# Fitting a minibinder to endoribonuclease L-PSP

An arginine sits on a loop at one end of the binding site on our target, endoribonuclease L-PSP from Alphaproteobacteria. Beyond it run an exposed strand and a neighboring helix.

Target sequence: MPEGVEDQVRSAFEKIGSVLAEAGLGHDAIVEMTTYHVGIEDHFDLFNEIRCEYVTEPFPAWTAVEVASLRRPGAIVEIRVIASSV

Starting minibinder, 74 residues: QEKKMYIVITFLVSPKAKPPLPLAVAIAGDPDDGEEQELARRILNKAFELVKEDDDDDDDDYDDGFFLFVFFSQ

Predicted starting complex, target first:
Amino acid sequence: MPEGVEDQVRSAFEKIGSVLAEAGLGHDAIVEMTTYHVGIEDHFDLFNEIRCEYVTEPFPAWTAVEVASLRRPGAIVEIRVIASSV
Amino acid sequence: QEKKMYIVITFLVSPKAKPPLPLAVAIAGDPDDGEEQELARRILNKAFELVKEDDDDDDDDYDDGFFLFVFFSQ
């Protein structure tokens, strides 16, 4: 159970938010989210808890899947979001 | 209000050995709208800052992974 996973997932959502903030948007502008997990059963519940700290109603359409690997060794999830400026 | 910009952001998350790495930012907007063009520029600059800021002492990022792409709808 990597304890750093929580901090890294939280950091990812914070960085996503900082990018959106440049357009005056927040996490609530996210309309679709896709996540690609390595070892989904190991980290998904924690990921989902953290996701809910940042992404609130109205929730984006979300698809989460297991993949065999990601492009960087040791990577546990790839997060893709699509945000709309309204 | 008709949506004029879509921002696609992809981040890669690793355990504590590496900070989250932005892999891609793509923006679709109206090329005739100067405000959207300026916002797109700000978004891309911020994404670039995050790649650099996250770790200049991390030299195994594969430098391959980040795509900056601006694409305008008709």

All structures and binding outcomes here are computed, not measured.

The binder's first strand pairs with the target's through backbone hydrogen bonds, from target I76 to S85. Binder I7, I9, F11 and V13 face the target helix, while binder L12, L21 and Y62 meet the arginine, target R72. Each variant is built on the best design so far, called the reference, and compared with it. Substitutions are always in the binder.

## 1. L23→G

Q: Could L23→G boost the binder's predicted affinity?

A: No, it likely reduces it. Binder L23, on the second strand, rests against target E78. Glycine has no side chain to maintain that contact, and packing against target V9 and I76 also thins. The starting design remains the reference.

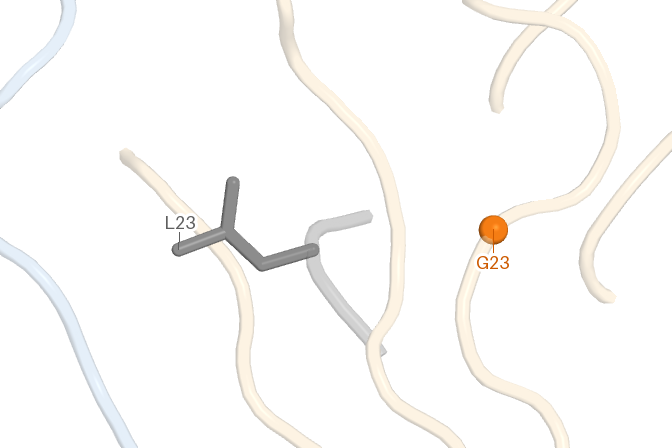
L23→G with the old binder laid onto the new pose, the old side chain gray and the new residue orange; target residues, blue in close-ups, are too distant to appear. Dashes in these pictures mark polar contacts in a single prediction; the text follows the consensus of the predictions, so the two can differ.

## 2. P22→K

Q: Is P22→K likely to harm binding?

A: Yes, it is predicted to be harmful. Neither residue steadily touches the target, but nearby binder P20 loses its packing against target S11 and A12. Proline's rigidity may hold the preceding loop in place.

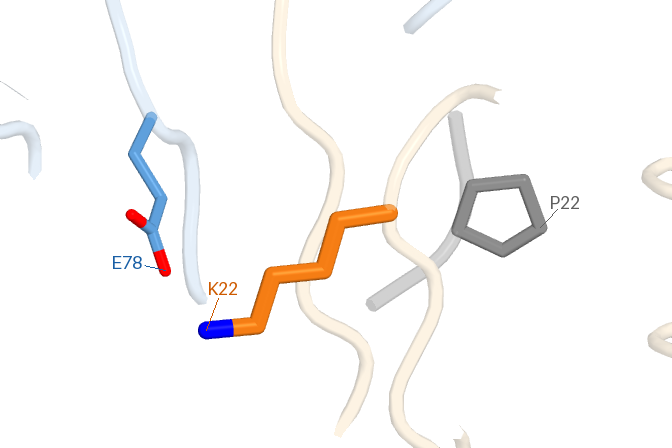
P22→K, shown with target E78.

## 3. V13→W

Q: Hypothetically, would V13→W make binding worse or better?

A: Far worse, in the prediction. Binder V13 nestles among target Q8, V9, I76 and V77, with backbone hydrogen bonds to the last two. With tryptophan, the binder cannot be placed reliably, suggesting that the double ring is too bulky here.

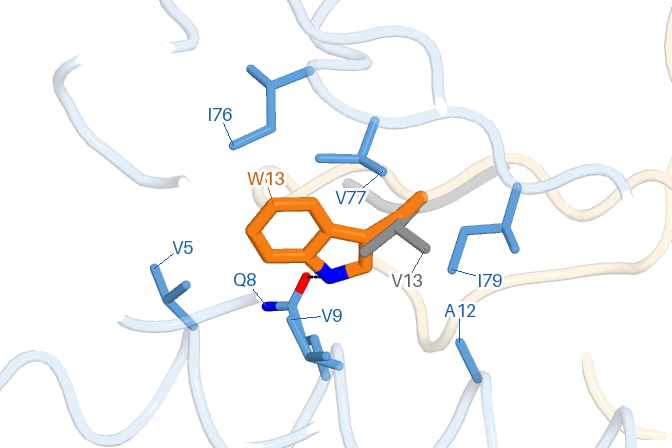
V13→W among target Q8, V9, I76 and V77.

## 4. K46→R

Q: Where does the K46→R variant stand relative to the reference?

A: Level with it in predicted binding. From the binder's first helix, both long, positive side chains lie against target S18, V19 and E22. Arginine adds a hydrogen bond to that serine without evident benefit, so lysine stays.

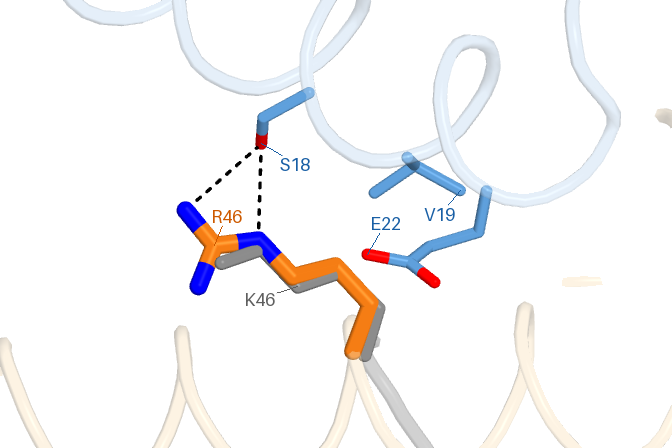
K46→R beside target S18, V19 and E22.

## 5. V8→I/I9→L/V13→I

Q: Could you tell me whether V8→I/I9→L/V13→I is likely to hurt the interaction?

A: No, the modelled interaction stays about the same. Binder position 8 still meets target R80 and I82, and position 9 keeps its hydrophobic partners. Binder I13 trades target Q8 for A12 and I79. These conservative substitutions may be individually neutral or may offset one another; the set is not kept.

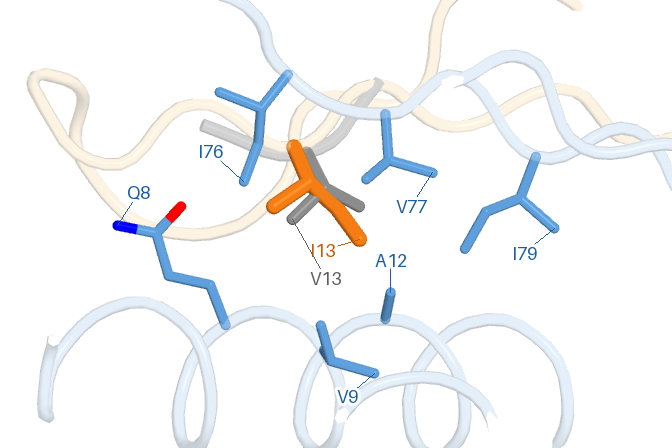
V13→I among target Q8, V9, A12, I76, V77 and I79.

## 6. I7→M

Q: With I7→M, does the binder become less sticky toward the target?

A: Yes, it is predicted to be less sticky. Methionine keeps the contact with target L20 and also reaches target V19, which binder K46 stops touching. Branched isoleucine may support the strand better than flexible methionine does.

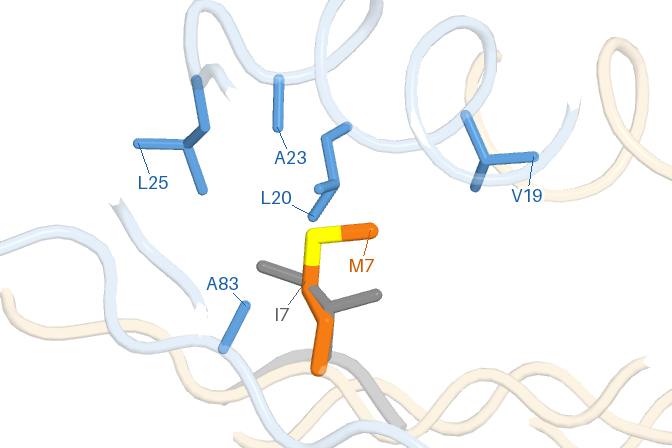
I7→M near target V19, L20 and A83.

## 7. K18→R

Q: Could K18→R strengthen binding?

A: No, predicted binding stays level. This loop position keeps its backbone hydrogen bond to target Q8. Arginine brings its positive charge close to target R72, with no apparent net cost. The reference is still the starting design.

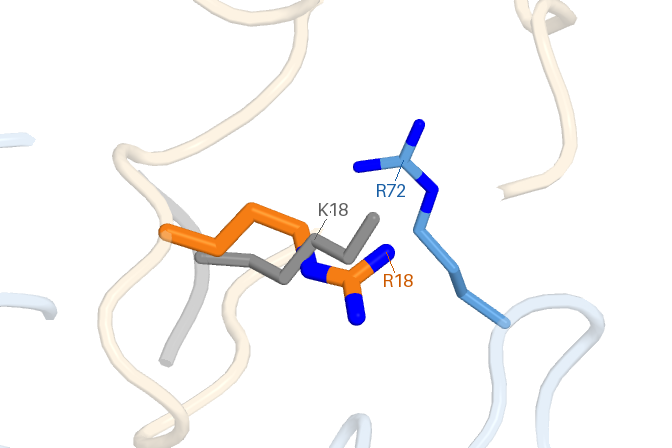
K18→R near target R72.

## 8. Y6→F/V13→I/P19→L

Q: Is Y6→F/V13→I/P19→L likely to be harmful?

A: No, it is predicted to be beneficial, and this variant becomes the reference. Binder F6 rests on target S84 as tyrosine did, binder I13 fits against target Q8, V9 and V77, and position 19 still only grazes target Q8. Elsewhere, binder F11 gains target A12, and binder S14 replaces K18 in hydrogen bonding to target Q8. The strand's end may sit better, but no single substitution can take the credit.

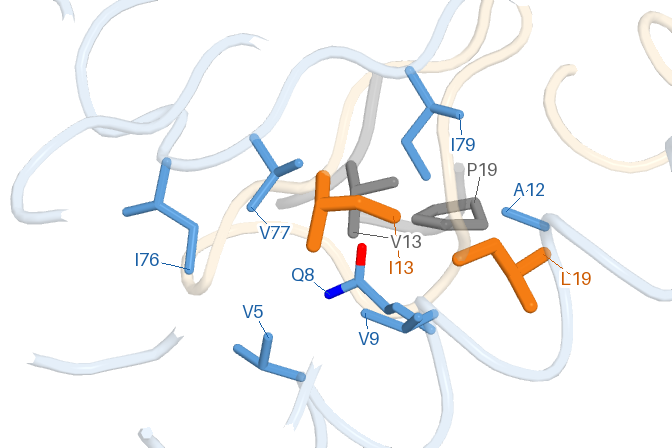
V13→I/P19→L with target Q8, V9, A12 and V77.

## 9. L39→S/I43→T/K46→R

Q: Would L39→S/I43→T/K46→R make this a worse binder or a better one?

A: Worse, by prediction. Binder L39 and I43 both cover target A23; serine loses steady contact, and threonine meets target E22 instead. Binder R46 keeps only target E22, whose salt bridge with binder R42 disappears. Lost hydrophobic cover is a plausible cause, though the three effects cannot be separated.

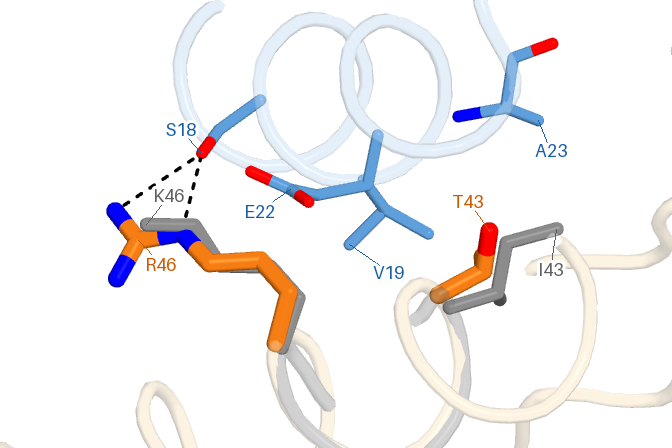
I43→T/K46→R beside target S18, V19, E22 and A23.

## 10. S14→E

Q: Would you tell me where S14→E stands against the reference?

A: Level in computed binding. Just past the first strand, glutamate keeps serine's backbone hydrogen bond to target Q8 and its contact with target A75. The new charge finds no steady partner, and serine stays.

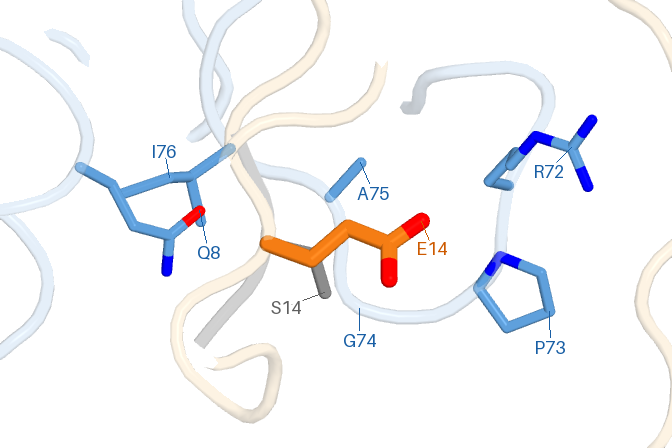
S14→E near target Q8, R72 and A75.

## 11. S14→D

Q: Is S14→D likely to hurt the interaction?

A: No, it is expected to help, and it joins the reference. Aspartate preserves serine's contacts and adds packing and a salt bridge with target R72, which binder Y62 no longer lies against. Since glutamate offers the same charge without a gain, the shorter side chain probably positions that charge better.

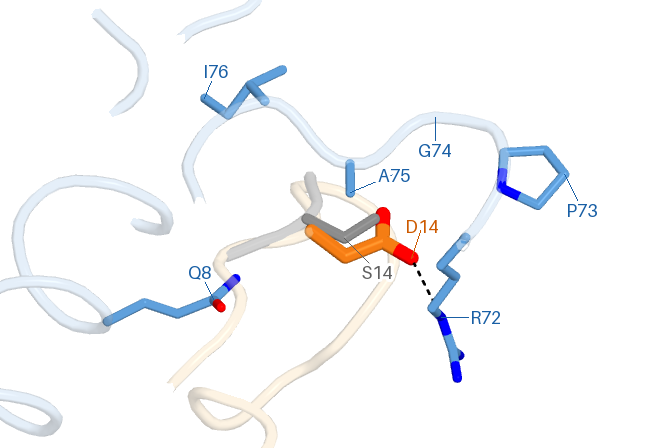
S14→D near target Q8, R72 and A75.

## 12. I9→L

Q: Does I9→L leave the binder less sticky?

A: Yes, less sticky in the model. Binder I9 fits among target I16, V19, L20 and V81, and leucine loses target L20. In variant 5, leucine keeps that contact and the combined result is level, so its fit seems to depend on the surrounding sequence.

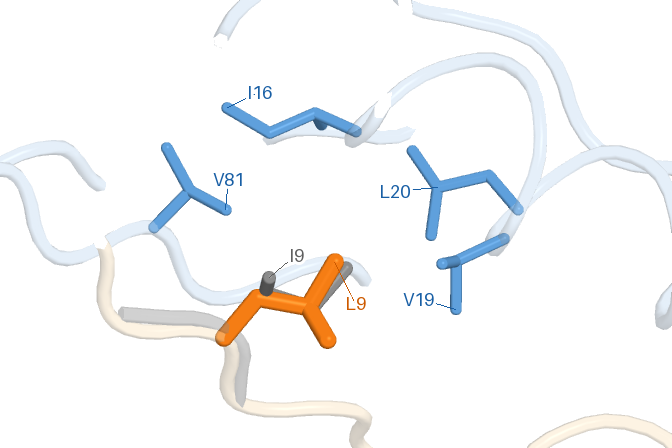
I9→L among target I16, V19, L20 and V81.

## 13. P22→K

Q: Could P22→K boost affinity in the current reference?

A: No, predicted binding falls sharply. Lysine only brushes target V19, while binder P20 loses target K15 and binder K46 loses target V19. As in variant 2, a proline with no steady contact of its own appears to organize other residues.

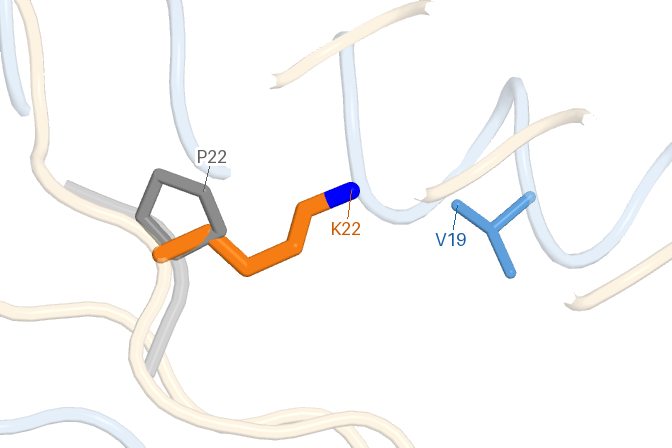
P22→K near target V19.

## 14. L23→G

Q: Is L23→G likely to be harmful in this background?

A: Yes, the prediction is again unfavorable. Glycine gives up target E78 and merely skims target R71. Binder T10 also leaves target E78, and binder L12 loses target L70 and R72. Leucine probably braces this whole patch.

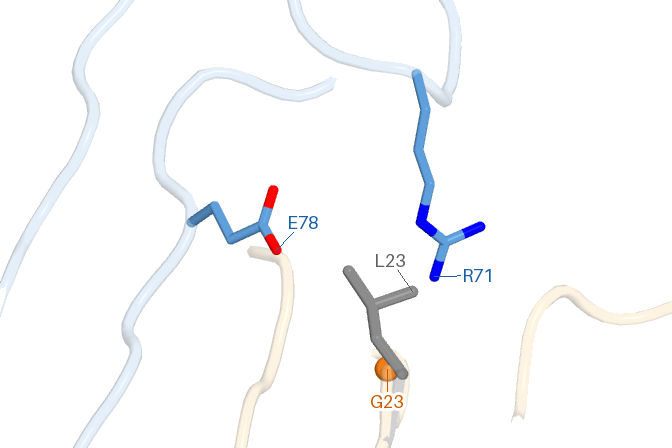
L23→G near target R71 and E78.

## 15. D54→L

Q: Hypothetically, is binding worse or better with D54→L?

A: Better, as computed, and this variant becomes the reference. On the first helix, neither the outgoing aspartate nor the leucine steadily touches the target, and binder I43 loses its packing against target A23. The contacts do not explain the gain.

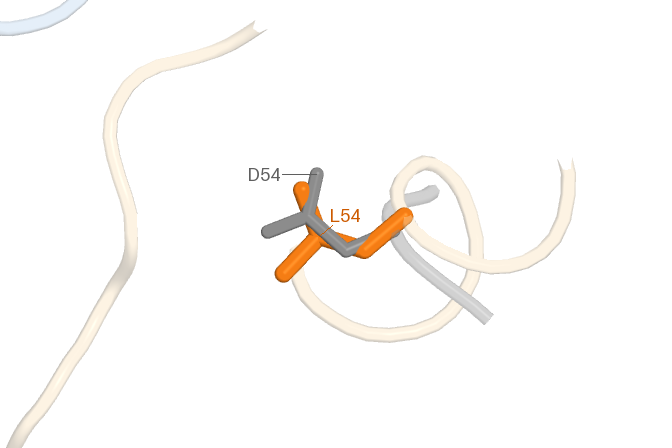
D54→L, with no target residue near enough to draw.

## 16. M5→I/D61→A/D64→E

Q: Where does M5→I/D61→A/D64→E stand relative to the reference?

A: Level in predicted binding, so it is not kept. Binder positions 5 and 61 hydrogen bond to target S85 and R72, respectively, through the backbone, which may explain their tolerance. Isoleucine adds packing against target S85, and binder position 64 has no steady contact either way.

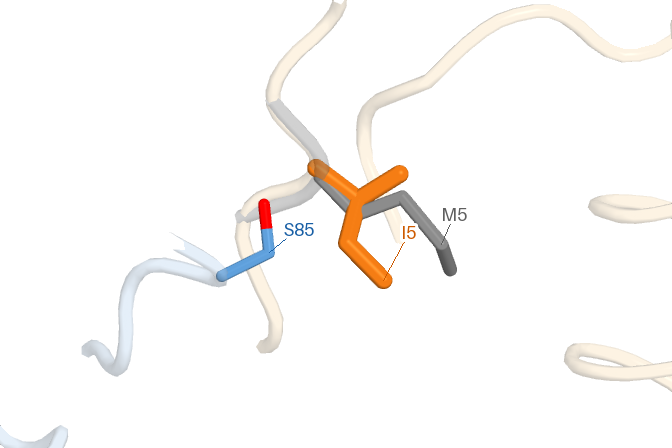
M5→I beside target S85.

## 17. K4→I

Q: Could you let me know whether K4→I is likely to hurt the interaction?

A: No, it is expected to stay the same. Lysine lightly touches target S84, S85 and V86, while isoleucine settles against the last of these. Packing at this end seems to add little, and lysine stays.

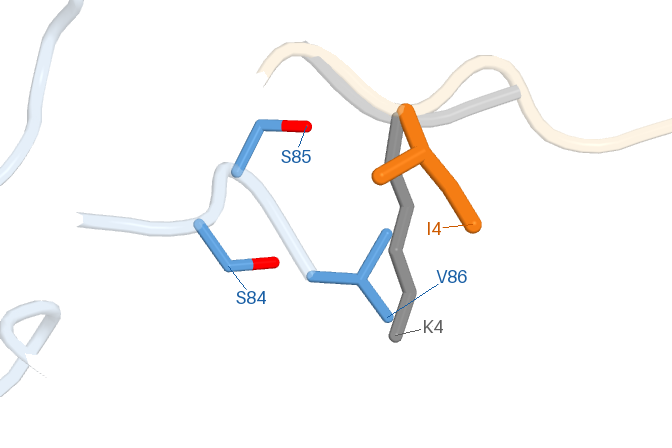
K4→I beside target S84, S85 and V86.

## 18. F11→D

Q: With F11→D, does the binder become less sticky?

A: Yes, far less sticky in the prediction. Binder F11 lies against target A12, K15 and I16. Aspartate keeps the backbone pairing and forms a salt bridge with target K15, but packs only against target A12. A charge pair apparently cannot repay the loss of a large nonpolar ring in the middle of the interface.

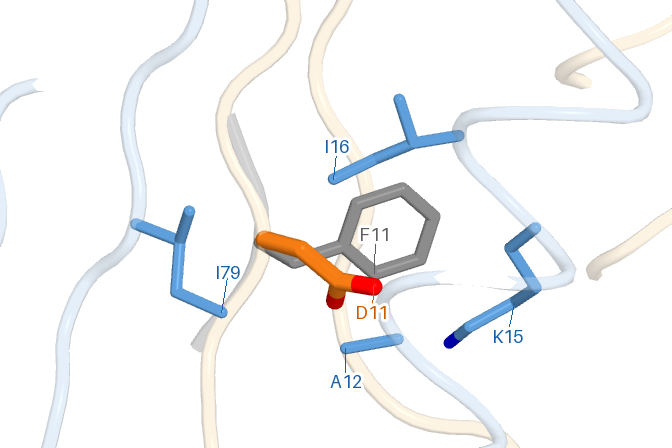
F11→D among target A12, K15, I16 and I79.

## 19. K18→R

Q: Could K18→R boost binding in the current reference?

A: No, predicted binding stays level, as in variant 7. Both residues make only glancing contact with target Q8, so lysine stays.

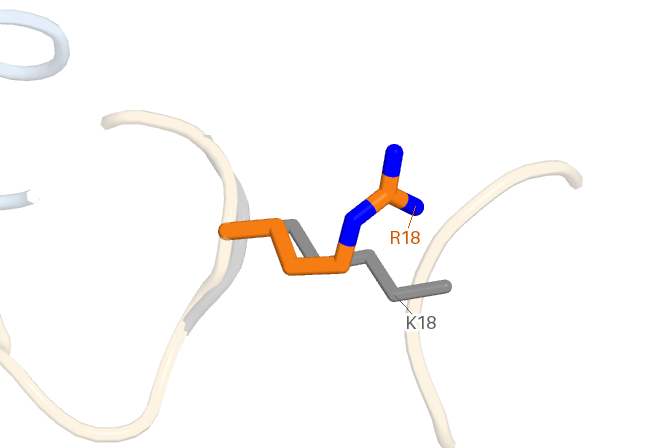
K18→R, with no target residue near enough to draw.

## What the target favors

The best design is variant 15, carrying Y6→F/V13→I/S14→D/P19→L/D54→L. It is predicted to bind far better than the start, with a confidently modelled interface.

Final sequence: QEKKMFIVITFLIDPKAKLPLPLAVAIAGDPDDGEEQELARRILNKAFELVKELDDDDDDDYDDGFFLFVFFSQ

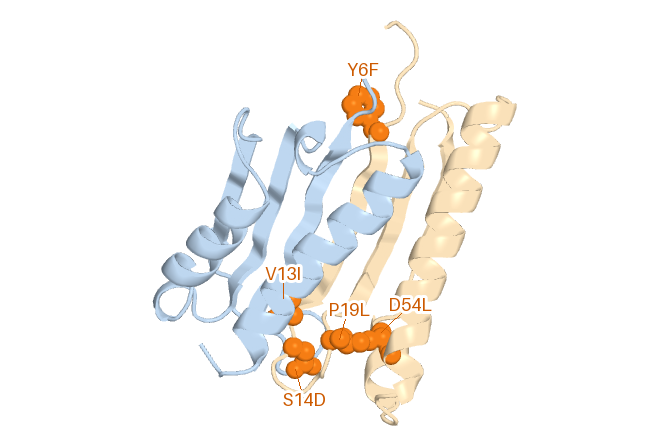
The final complex, with the target pale blue, the binder pale orange and side chains that differ from the start as orange spheres.

The predictions favor a strand that pairs with the target's backbone and turns well-fitted hydrophobic side chains toward its helix: isoleucine at binder positions 7 and 9, phenylalanine at 11, and valine or isoleucine at 13. At binder position 14, they favor a short acidic side chain that meets target R72.

Around that strand, they favor keeping binder P22 and L23, probably as supports, and a long positive side chain at 46 against target S18, V19 and E22. Binder R42 and E53 supply salt bridges to target E22 and K15, respectively. Leucine at binder position 54 is preferred for reasons the contacts leave open.

The predictions disfavor methionine at binder position 7, glycine at 23, and the helix variant with small polar residues at 39 and 43. They weigh most heavily against a bulky ring at 13, an acid at 11, and lysine in place of the proline at 22.